Researcher: The target is an acylphosphatase from Methanomicrobiales.

Target sequence: MKTVEIKITGRVQGIGMRNCIRHLAGKLNIRGEVMNLPDGAVRIVATLDPILLDKFISTIYGCPRALIKDIETAEIQTRSFREFSILKTDD

Starting minibinder: GSEEVEELKEELRRLLERHGVSPRLAEAVIRFMVRVSGRESEEERKQAIRFLLANAGGRPEEEISEEDVEEAVRIARRIRALLAQ

The predicted pose of the binder on its target:
Amino acid sequence: MKTVEIKITGRVQGIGMRNCIRHLAGKLNIRGEVMNLPDGAVRIVATLDPILLDKFISTIYGCPRALIKDIETAEIQTRSFREFSILKTDD
Amino acid sequence: GSEEVEELKEELRRLLERHGVSPRLAEAVIRFMVRVSGRESEEERKQAIRFLLANAGGRPEEEISEEDVEEAVRIARRIRALLAQ
Repeated sequence: MKTVEIKITGRVQGIGMRNCIRHLAGKLNIRGEVMNLPDGAVRIVATLDPILLDKFISTIYGCPRALIKDIETAEIQTRSFREFSILKTDD
Repeated sequence: GSEEVEELKEELRRLLERHGVSPRLAEAVIRFMVRVSGRESEEERKQAIRFLLANAGGRPEEEISEEDVEEAVRIARRIRALLAQ
């Protein structure tokens, strides 16, 4: 298991993206969290079997209404999650 | 040079359009294709690109021909090699 940070840029907020990602993560048994960032991007922190990373990213391109400009990934210090959750912002 | 990279990207754009991928997603999808073309095994590269085409284009994996997957991998790897120079 590895923990990866995934940053999605483009027109990706306000279109149901976080719910789409949570649903996709659930189908793949991926745990972690997703949130909107102040700069307009969407950030995911996911703990997954590395063999699933390409599949997970590929399914994100299928989210409706998203106009994705880029998806960046970086391995970070391993974290454990009990589920895949949407992190709240005040908005 | 960079002219060859742009020609290869255009070939990928046409391939993506044939598979239902929105032109507005093409640049991001191509960047991901180039990235995954660096996987160690040919089978890993082909599987990643097949799954990407299916998801980005909104169609079943079985509708994507092996020939198109192999073409996409070949083009993406050529782009990767040129960018590494």

Modeller: All structures and changes in binding discussed here are computed, with no measurement to confirm them.

Researcher: The first design has Arg31→His, in the binder's second helix. The arginine forms a salt bridge with target Asp70 and a hydrogen bond to the backbone of target Lys69. What happens?

Modeller: Computed binding goes down sharply, and no reliable bound arrangement emerges. Histidine is shorter and mostly uncharged, so it probably cannot maintain the salt bridge.

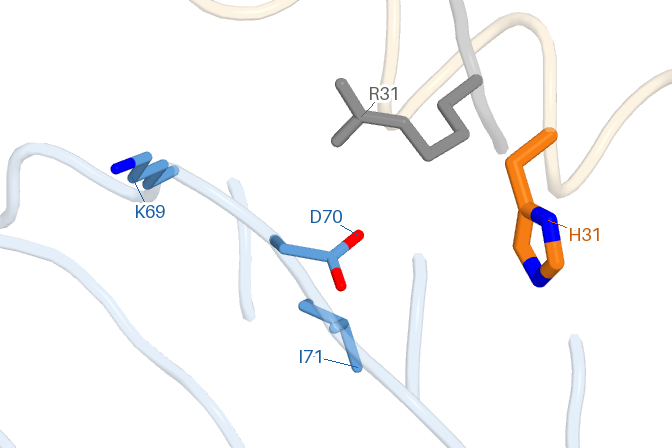
Arg31→His beside target Lys69, Asp70 and Ile71, with the old side chain gray, the new one orange and target residues blue. Throughout, dashed lines are the polar contacts of just the one model drawn; the text follows the consensus of the predictions, so the two can differ.

Researcher: What about Arg39→Tyr? This binder loop residue makes a salt bridge with target Asp54.

Modeller: That brings a large predicted gain and becomes the current lead. Tyr39 hydrogen-bonds to Asp54, while binder Arg31 loses its packing against target Asp70 but keeps the salt bridge. A stiffer side chain may satisfy Asp54 with less loss of flexibility, though the contacts alone don't explain so large a gain.

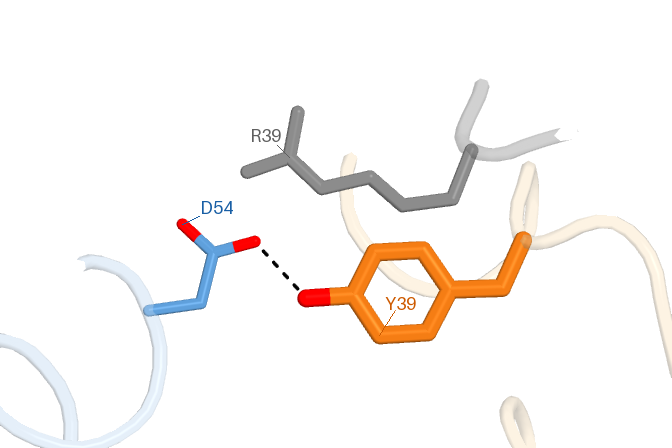
Arg39→Tyr next to target Asp54.

Researcher: Next is Tyr39→Ser + Asn55→Tyr. Tyr39 has that hydrogen bond, and Asn55, in the binder's third helix, rests against target Ser58 and Thr59.

Modeller: The pair is predicted to diminish binding greatly, leaving the binder's placement uncertain. Serine may fall short of Asp54 and tyrosine may crowd the target helix, but their effects can't be separated.

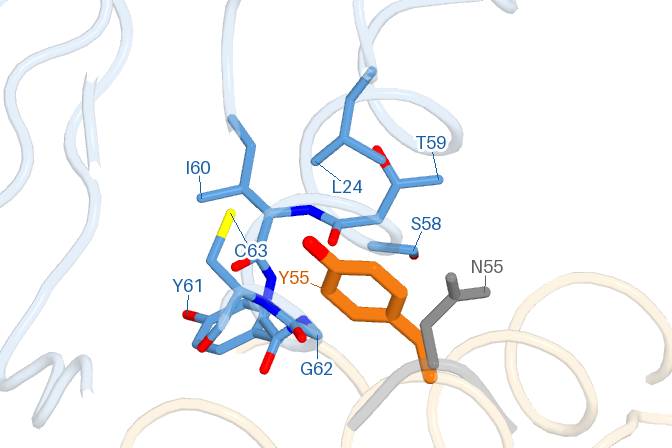
Asn55→Tyr overlaid on the earlier pose, near target Ser58, Thr59, Tyr61 and Gly62.

Researcher: And Asn55→Thr alone, at that contact with target Ser58 and Thr59?

Modeller: A large predicted loss, without a dependable model of the complex. Threonine is similar in size but branches near the backbone, which may suit both the helix and this contact poorly.

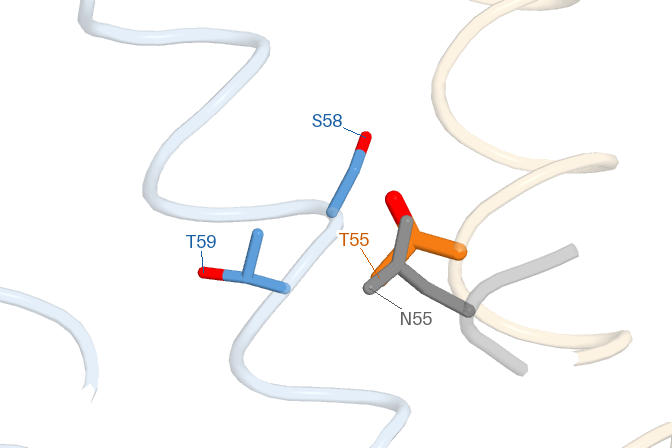
Asn55→Thr facing target Ser58 and Thr59.

Researcher: Take Leu25→Arg + Phe51→Tyr. Leu25, in the second helix, touches target Leu67 and Ile68. Phe51, in the third, lies against target Lys55, Ser58 and Thr59.

Modeller: Computed binding falls steeply, and the docking is unresolved. A charge beside the hydrophobic target residues could be costly, as could the added hydroxyl at 51.

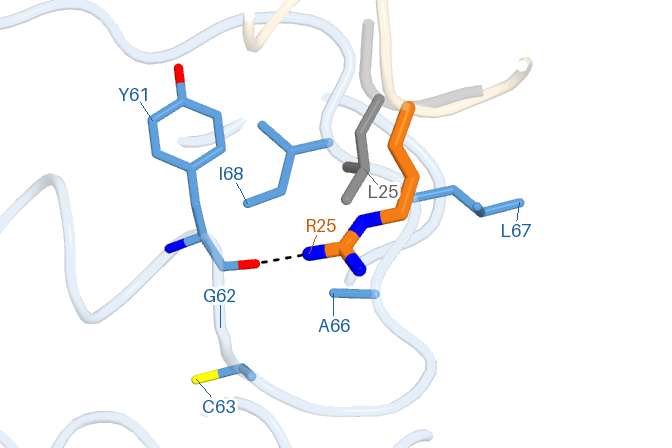
Leu25→Arg near target Tyr61, Ala66, Leu67 and Ile68.

Researcher: How does Arg31→Lys + Asn55→Pro fare? The old residues supply the salt bridge to target Asp70 and the contact with target Ser58 and Thr59.

Modeller: It is predicted to destabilize the complex severely, and no trustworthy pose results. Lysine retains the charge, so the likelier cause is proline, which lacks the backbone NH needed for helical hydrogen bonding.

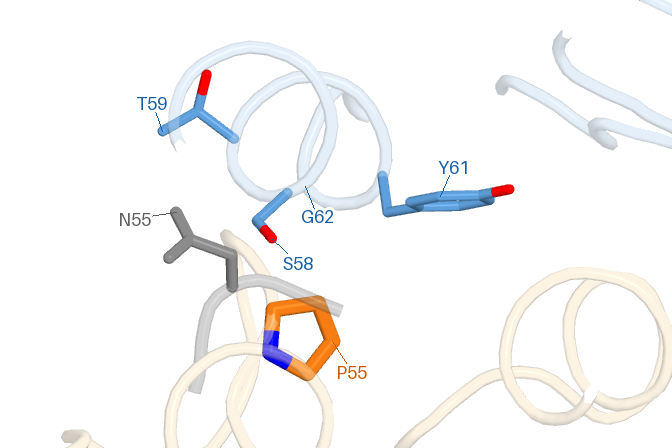
Asn55→Pro superimposed on the earlier pose, by target Ser58, Thr59, Tyr61 and Gly62.

Researcher: Now Val36→Gln + Phe51→Tyr. Val36, in the second helix, sits against target Asp54, and Phe51 against target Lys55, Ser58 and Thr59.

Modeller: Computed binding drops far below the current lead, with no clear placement. Both substitutions add polar groups, which may be costly to bury without partners.

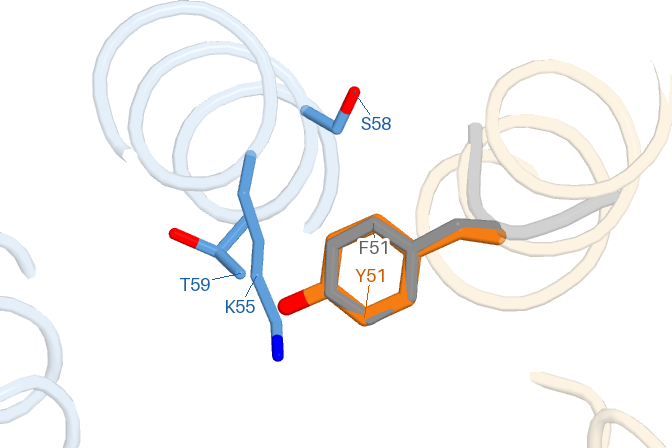
Phe51→Tyr laid onto the earlier pose, with target Lys55, Ser58 and Thr59.

Researcher: What about Val36→Pro + Phe51→Trp, changing those same contacts?

Modeller: The predicted loss is large, and the bound geometry is uncertain. Proline may distort the second helix, while tryptophan may be too bulky for its site.

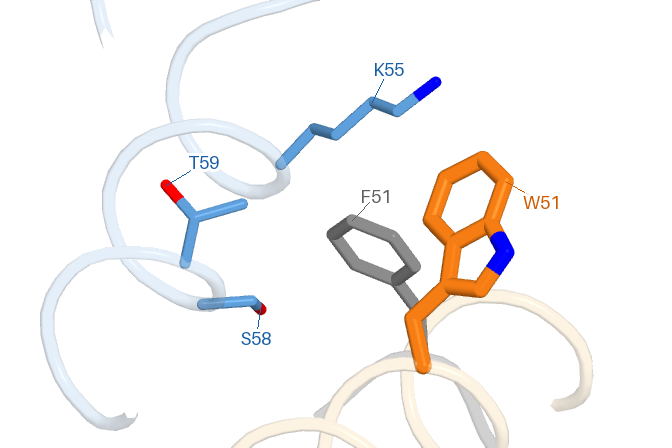
Phe51→Trp on the earlier pose, against target Lys55, Ser58 and Thr59.

Researcher: Then Val36→Ala + Leu52→Arg. Val36 touches target Asp54, and Leu52, in the third helix, touches target Ser58 and Tyr61.

Modeller: Together they are predicted to diminish binding heavily, with no convincing complex. Alanine offers less packing surface, and arginine puts a charge where leucine meets the aromatic ring. Either could be responsible.

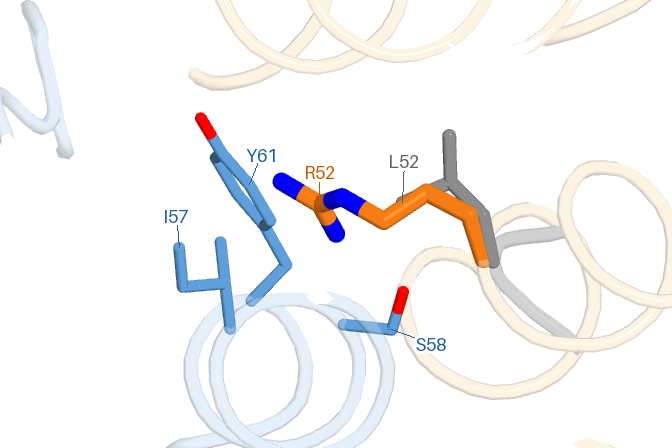
Leu52→Arg overlaid on the earlier pose, near target Ile57, Ser58 and Tyr61.

Researcher: Consider Phe51→Tyr + Ala56→Lys. Phe51 covers target Lys55, Ser58 and Thr59, while Ala56, on the same binder helix, only grazes target Tyr61.

Modeller: Computed binding goes down a long way, and the binder finds no settled position. Lysine may not fit alanine's space. Tyr51 recurs in these losses, but always with another substitution, so its own cost is unknown.

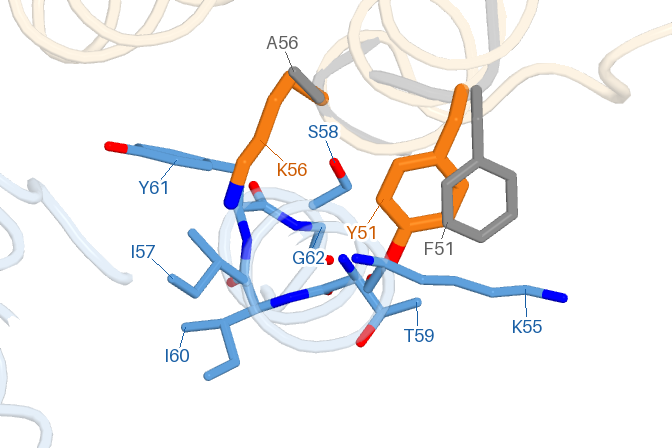
Phe51→Tyr + Ala56→Lys on the earlier pose, along target Lys55, Ser58, Thr59 and Tyr61.

Researcher: What does Phe51→Trp do by itself to that contact with target Lys55, Ser58 and Thr59?

Modeller: It is predicted to destabilize the complex greatly. Trp51 contacts target Asp54 and Lys55 instead. Binder Ala28 and Phe32 lose their packing with target Tyr61, and binder Leu25 loses target Leu67. The larger ring seems to shift the whole binder.

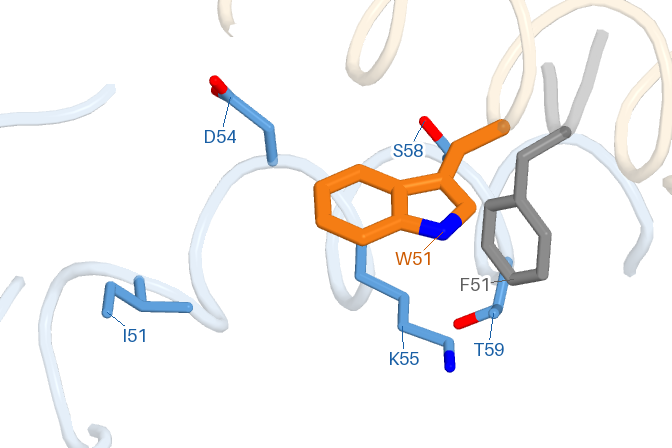
Phe51→Trp among target Ile51, Asp54, Lys55, Ser58 and Thr59.

Researcher: And Phe51→Ile, at the same site?

Modeller: Another large predicted loss, this time with no reliable docking. Hydrophobicity alone is apparently insufficient, and phenylalanine's flat shape and size probably matter against this helix.

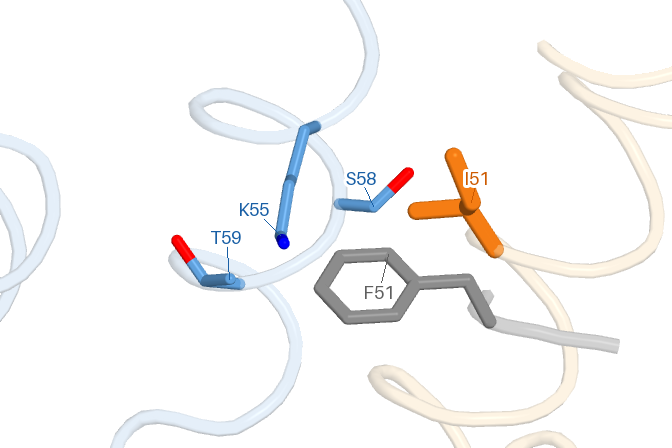
Phe51→Ile opposite target Lys55, Ser58 and Thr59.

Researcher: Next is Val29→Ala, in the second helix, where valine leans on target Tyr61.

Modeller: Computed binding goes down markedly. Ala29 hardly reaches the ring. Binder Leu25 loses target Leu67, Phe32 loses target Asp54, and Arg31 loses its salt bridge to target Asp70. Binder Arg35 gains a hydrogen bond to the target Ile71 backbone and Phe51 meets Asp54, evidently without compensating. Valine's bulk likely helps seat the helix.

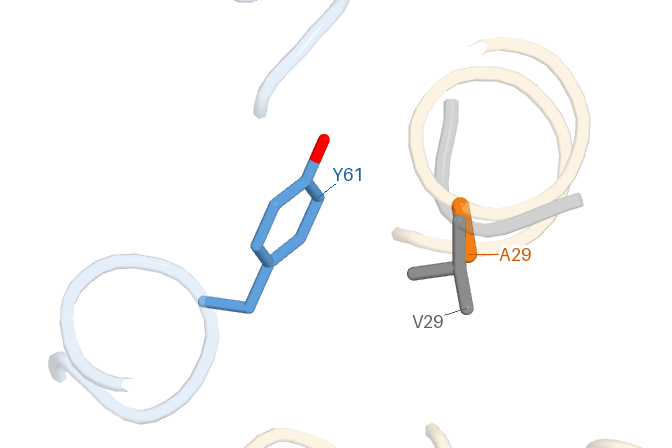
Val29→Ala beside target Tyr61.

Researcher: How about Asn55→Glu, where the binder meets target Ser58 and Thr59?

Modeller: It is predicted to diminish binding sharply, and the pose is undetermined. Glutamate suits helices, so its length or charge is the more plausible problem against these small, neutral residues.

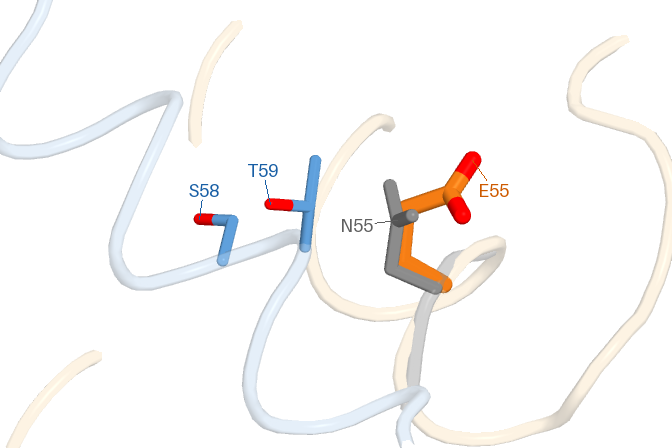
Asn55→Glu placed on the earlier pose, by target Ser58 and Thr59.

Researcher: Now Ala28→Ser, in the second helix. The alanine nestles against target Tyr61 and Ile68.

Modeller: This is predicted to boost binding, and it becomes the current lead, with Tyr39 retained. Ser28 keeps both contacts, touches target Lys69, and hydrogen-bonds to Tyr61 through side chain and backbone. Binder Arg35 also gains a hydrogen bond to target Thr73. Serine probably adds a polar partner while staying small enough to fit.

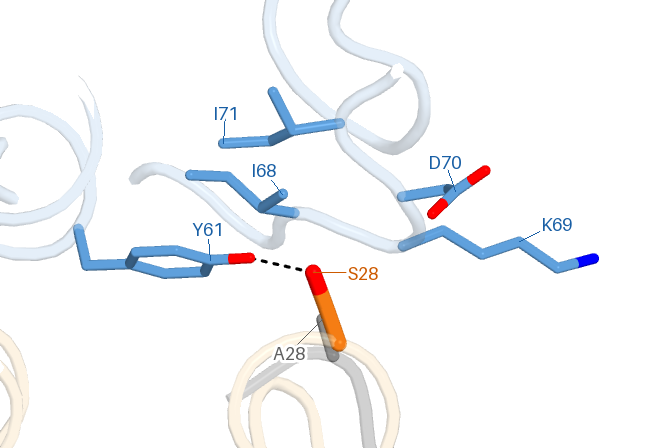
Ala28→Ser near target Tyr61, Ile68, Lys69 and Asp70.

Researcher: What follows from Val29→Phe + Asn55→Thr? Val29 contacts target Tyr61, and Asn55 contacts target Ser58 and Thr59.

Modeller: A large predicted loss, with no credible bound structure. Phenylalanine might crowd Tyr61, but Thr55 is unfavorable alone in the earlier design and could account for this.

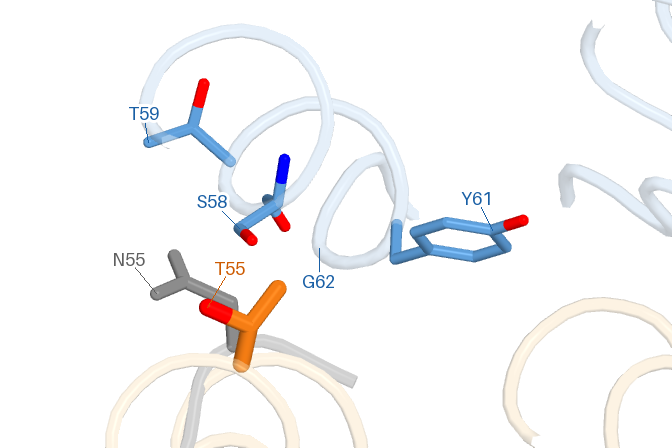
Asn55→Thr overlaid on the earlier pose, with target Ser58, Thr59, Tyr61 and Gly62.

Researcher: And Leu52→Pro, replacing the leucine against target Ser58 and Tyr61?

Modeller: Computed binding plunges, and the binder cannot be placed with confidence. Proline probably both disrupts the third helix and removes leucine's packing.

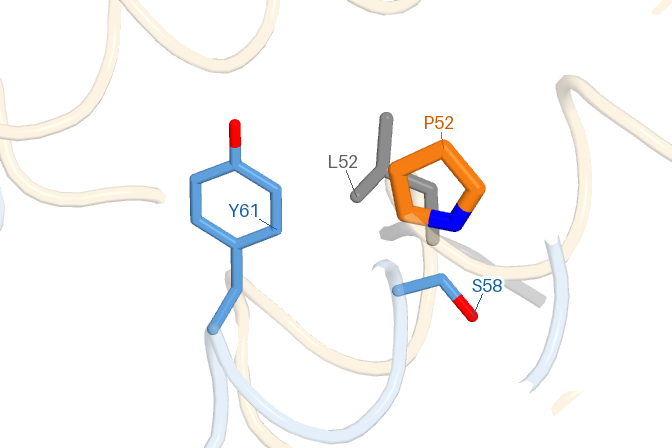
Leu52→Pro near target Ser58 and Tyr61.

Researcher: Take Val36→Arg + Tyr39→Ser. Both old residues touch target Asp54, and Tyr39 also hydrogen-bonds to it.

Modeller: The combination is predicted to destabilize the complex substantially. Arg36 touches Asp54 and forms a salt bridge, but Ser39 makes no lasting target contact. Binder Arg35 trades its own bridge with Asp54 for target Asp70 and the Ile71 backbone. Binder Ala48 meets Asp54, while Phe32 loses both Asp54 and target Tyr61. The new charge pairs seemingly cannot replace the lost aromatic contacts.

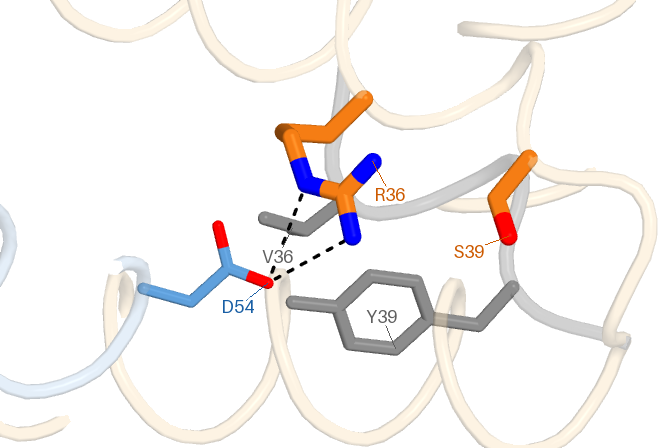
Val36→Arg + Tyr39→Ser around target Asp54.

Researcher: What about Leu25→Gln + Arg31→Lys? Leu25 lies against target Leu67 and Ile68, and Arg31 pairs with target Asp70.

Modeller: Computed binding goes up, making this the current lead. Gln25 keeps both contacts and adds a hydrogen bond to the Ile68 backbone. Lys31 preserves the salt bridge, although binder Arg35 loses its bond to target Thr73. Glutamine's amide meeting the target strand is a plausible reason, but neither substitution is isolated.

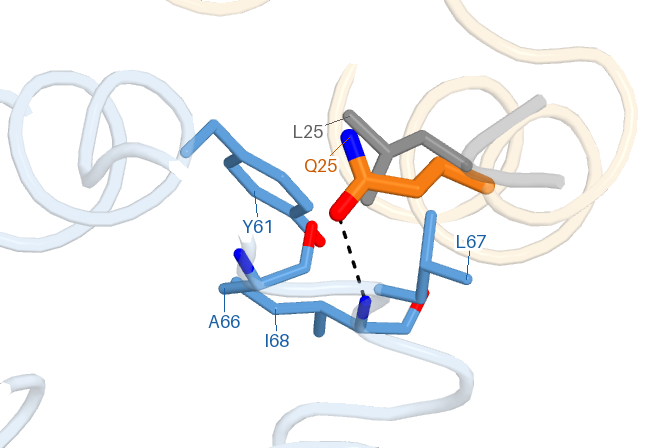
Leu25→Gln beside target Tyr61, Ala66, Leu67 and Ile68.

Researcher: Which design is best overall?

Modeller: That last one, carrying Leu25→Gln + Ala28→Ser + Arg31→Lys + Arg39→Tyr. It has a large predicted gain over the start and a confidently modelled interface.

Final sequence: GSEEVEELKEELRRLLERHGVSPRQAESVIKFMVRVSGYESEEERKQAIRFLLANAGGRPEEEISEEDVEEAVRIARRIRALLAQ

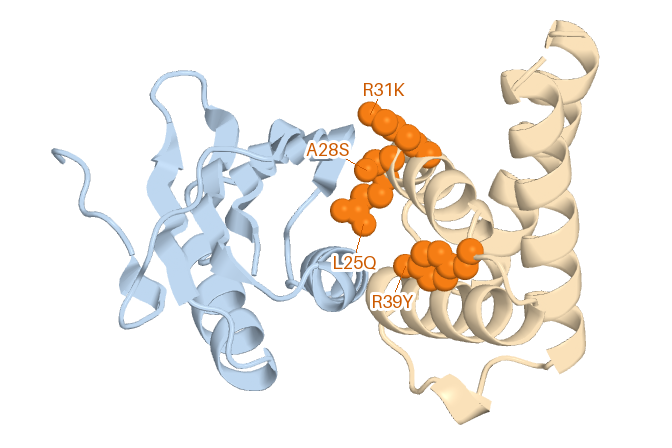
The final complex, with the target pale blue, the binder pale orange and side chains that differ from the start as orange spheres.

Researcher: What does this target want from a binder?

Modeller: The predictions favor close packing around target Tyr61, from binder Val29, Phe32 and Leu52, with a small hydrogen-bonding serine at 28. Against the same target helix, they favor phenylalanine at 51 and asparagine at 55. Target Asp54 is served by binder Tyr39's hydrogen bond, Arg35's salt bridge and compact Val36. Along the target strand, they favor a long, positive side chain at 31 for Asp70 and, in combination with lysine there, glutamine at 25 for the Ile68 backbone.

They argue against proline in the binder's helices, shrinking Val29, histidine at 31, tryptophan or isoleucine at 51, and threonine or glutamate at 55. Polar groups appear most useful where they add a hydrogen bond and leave the packing around Tyr61 intact.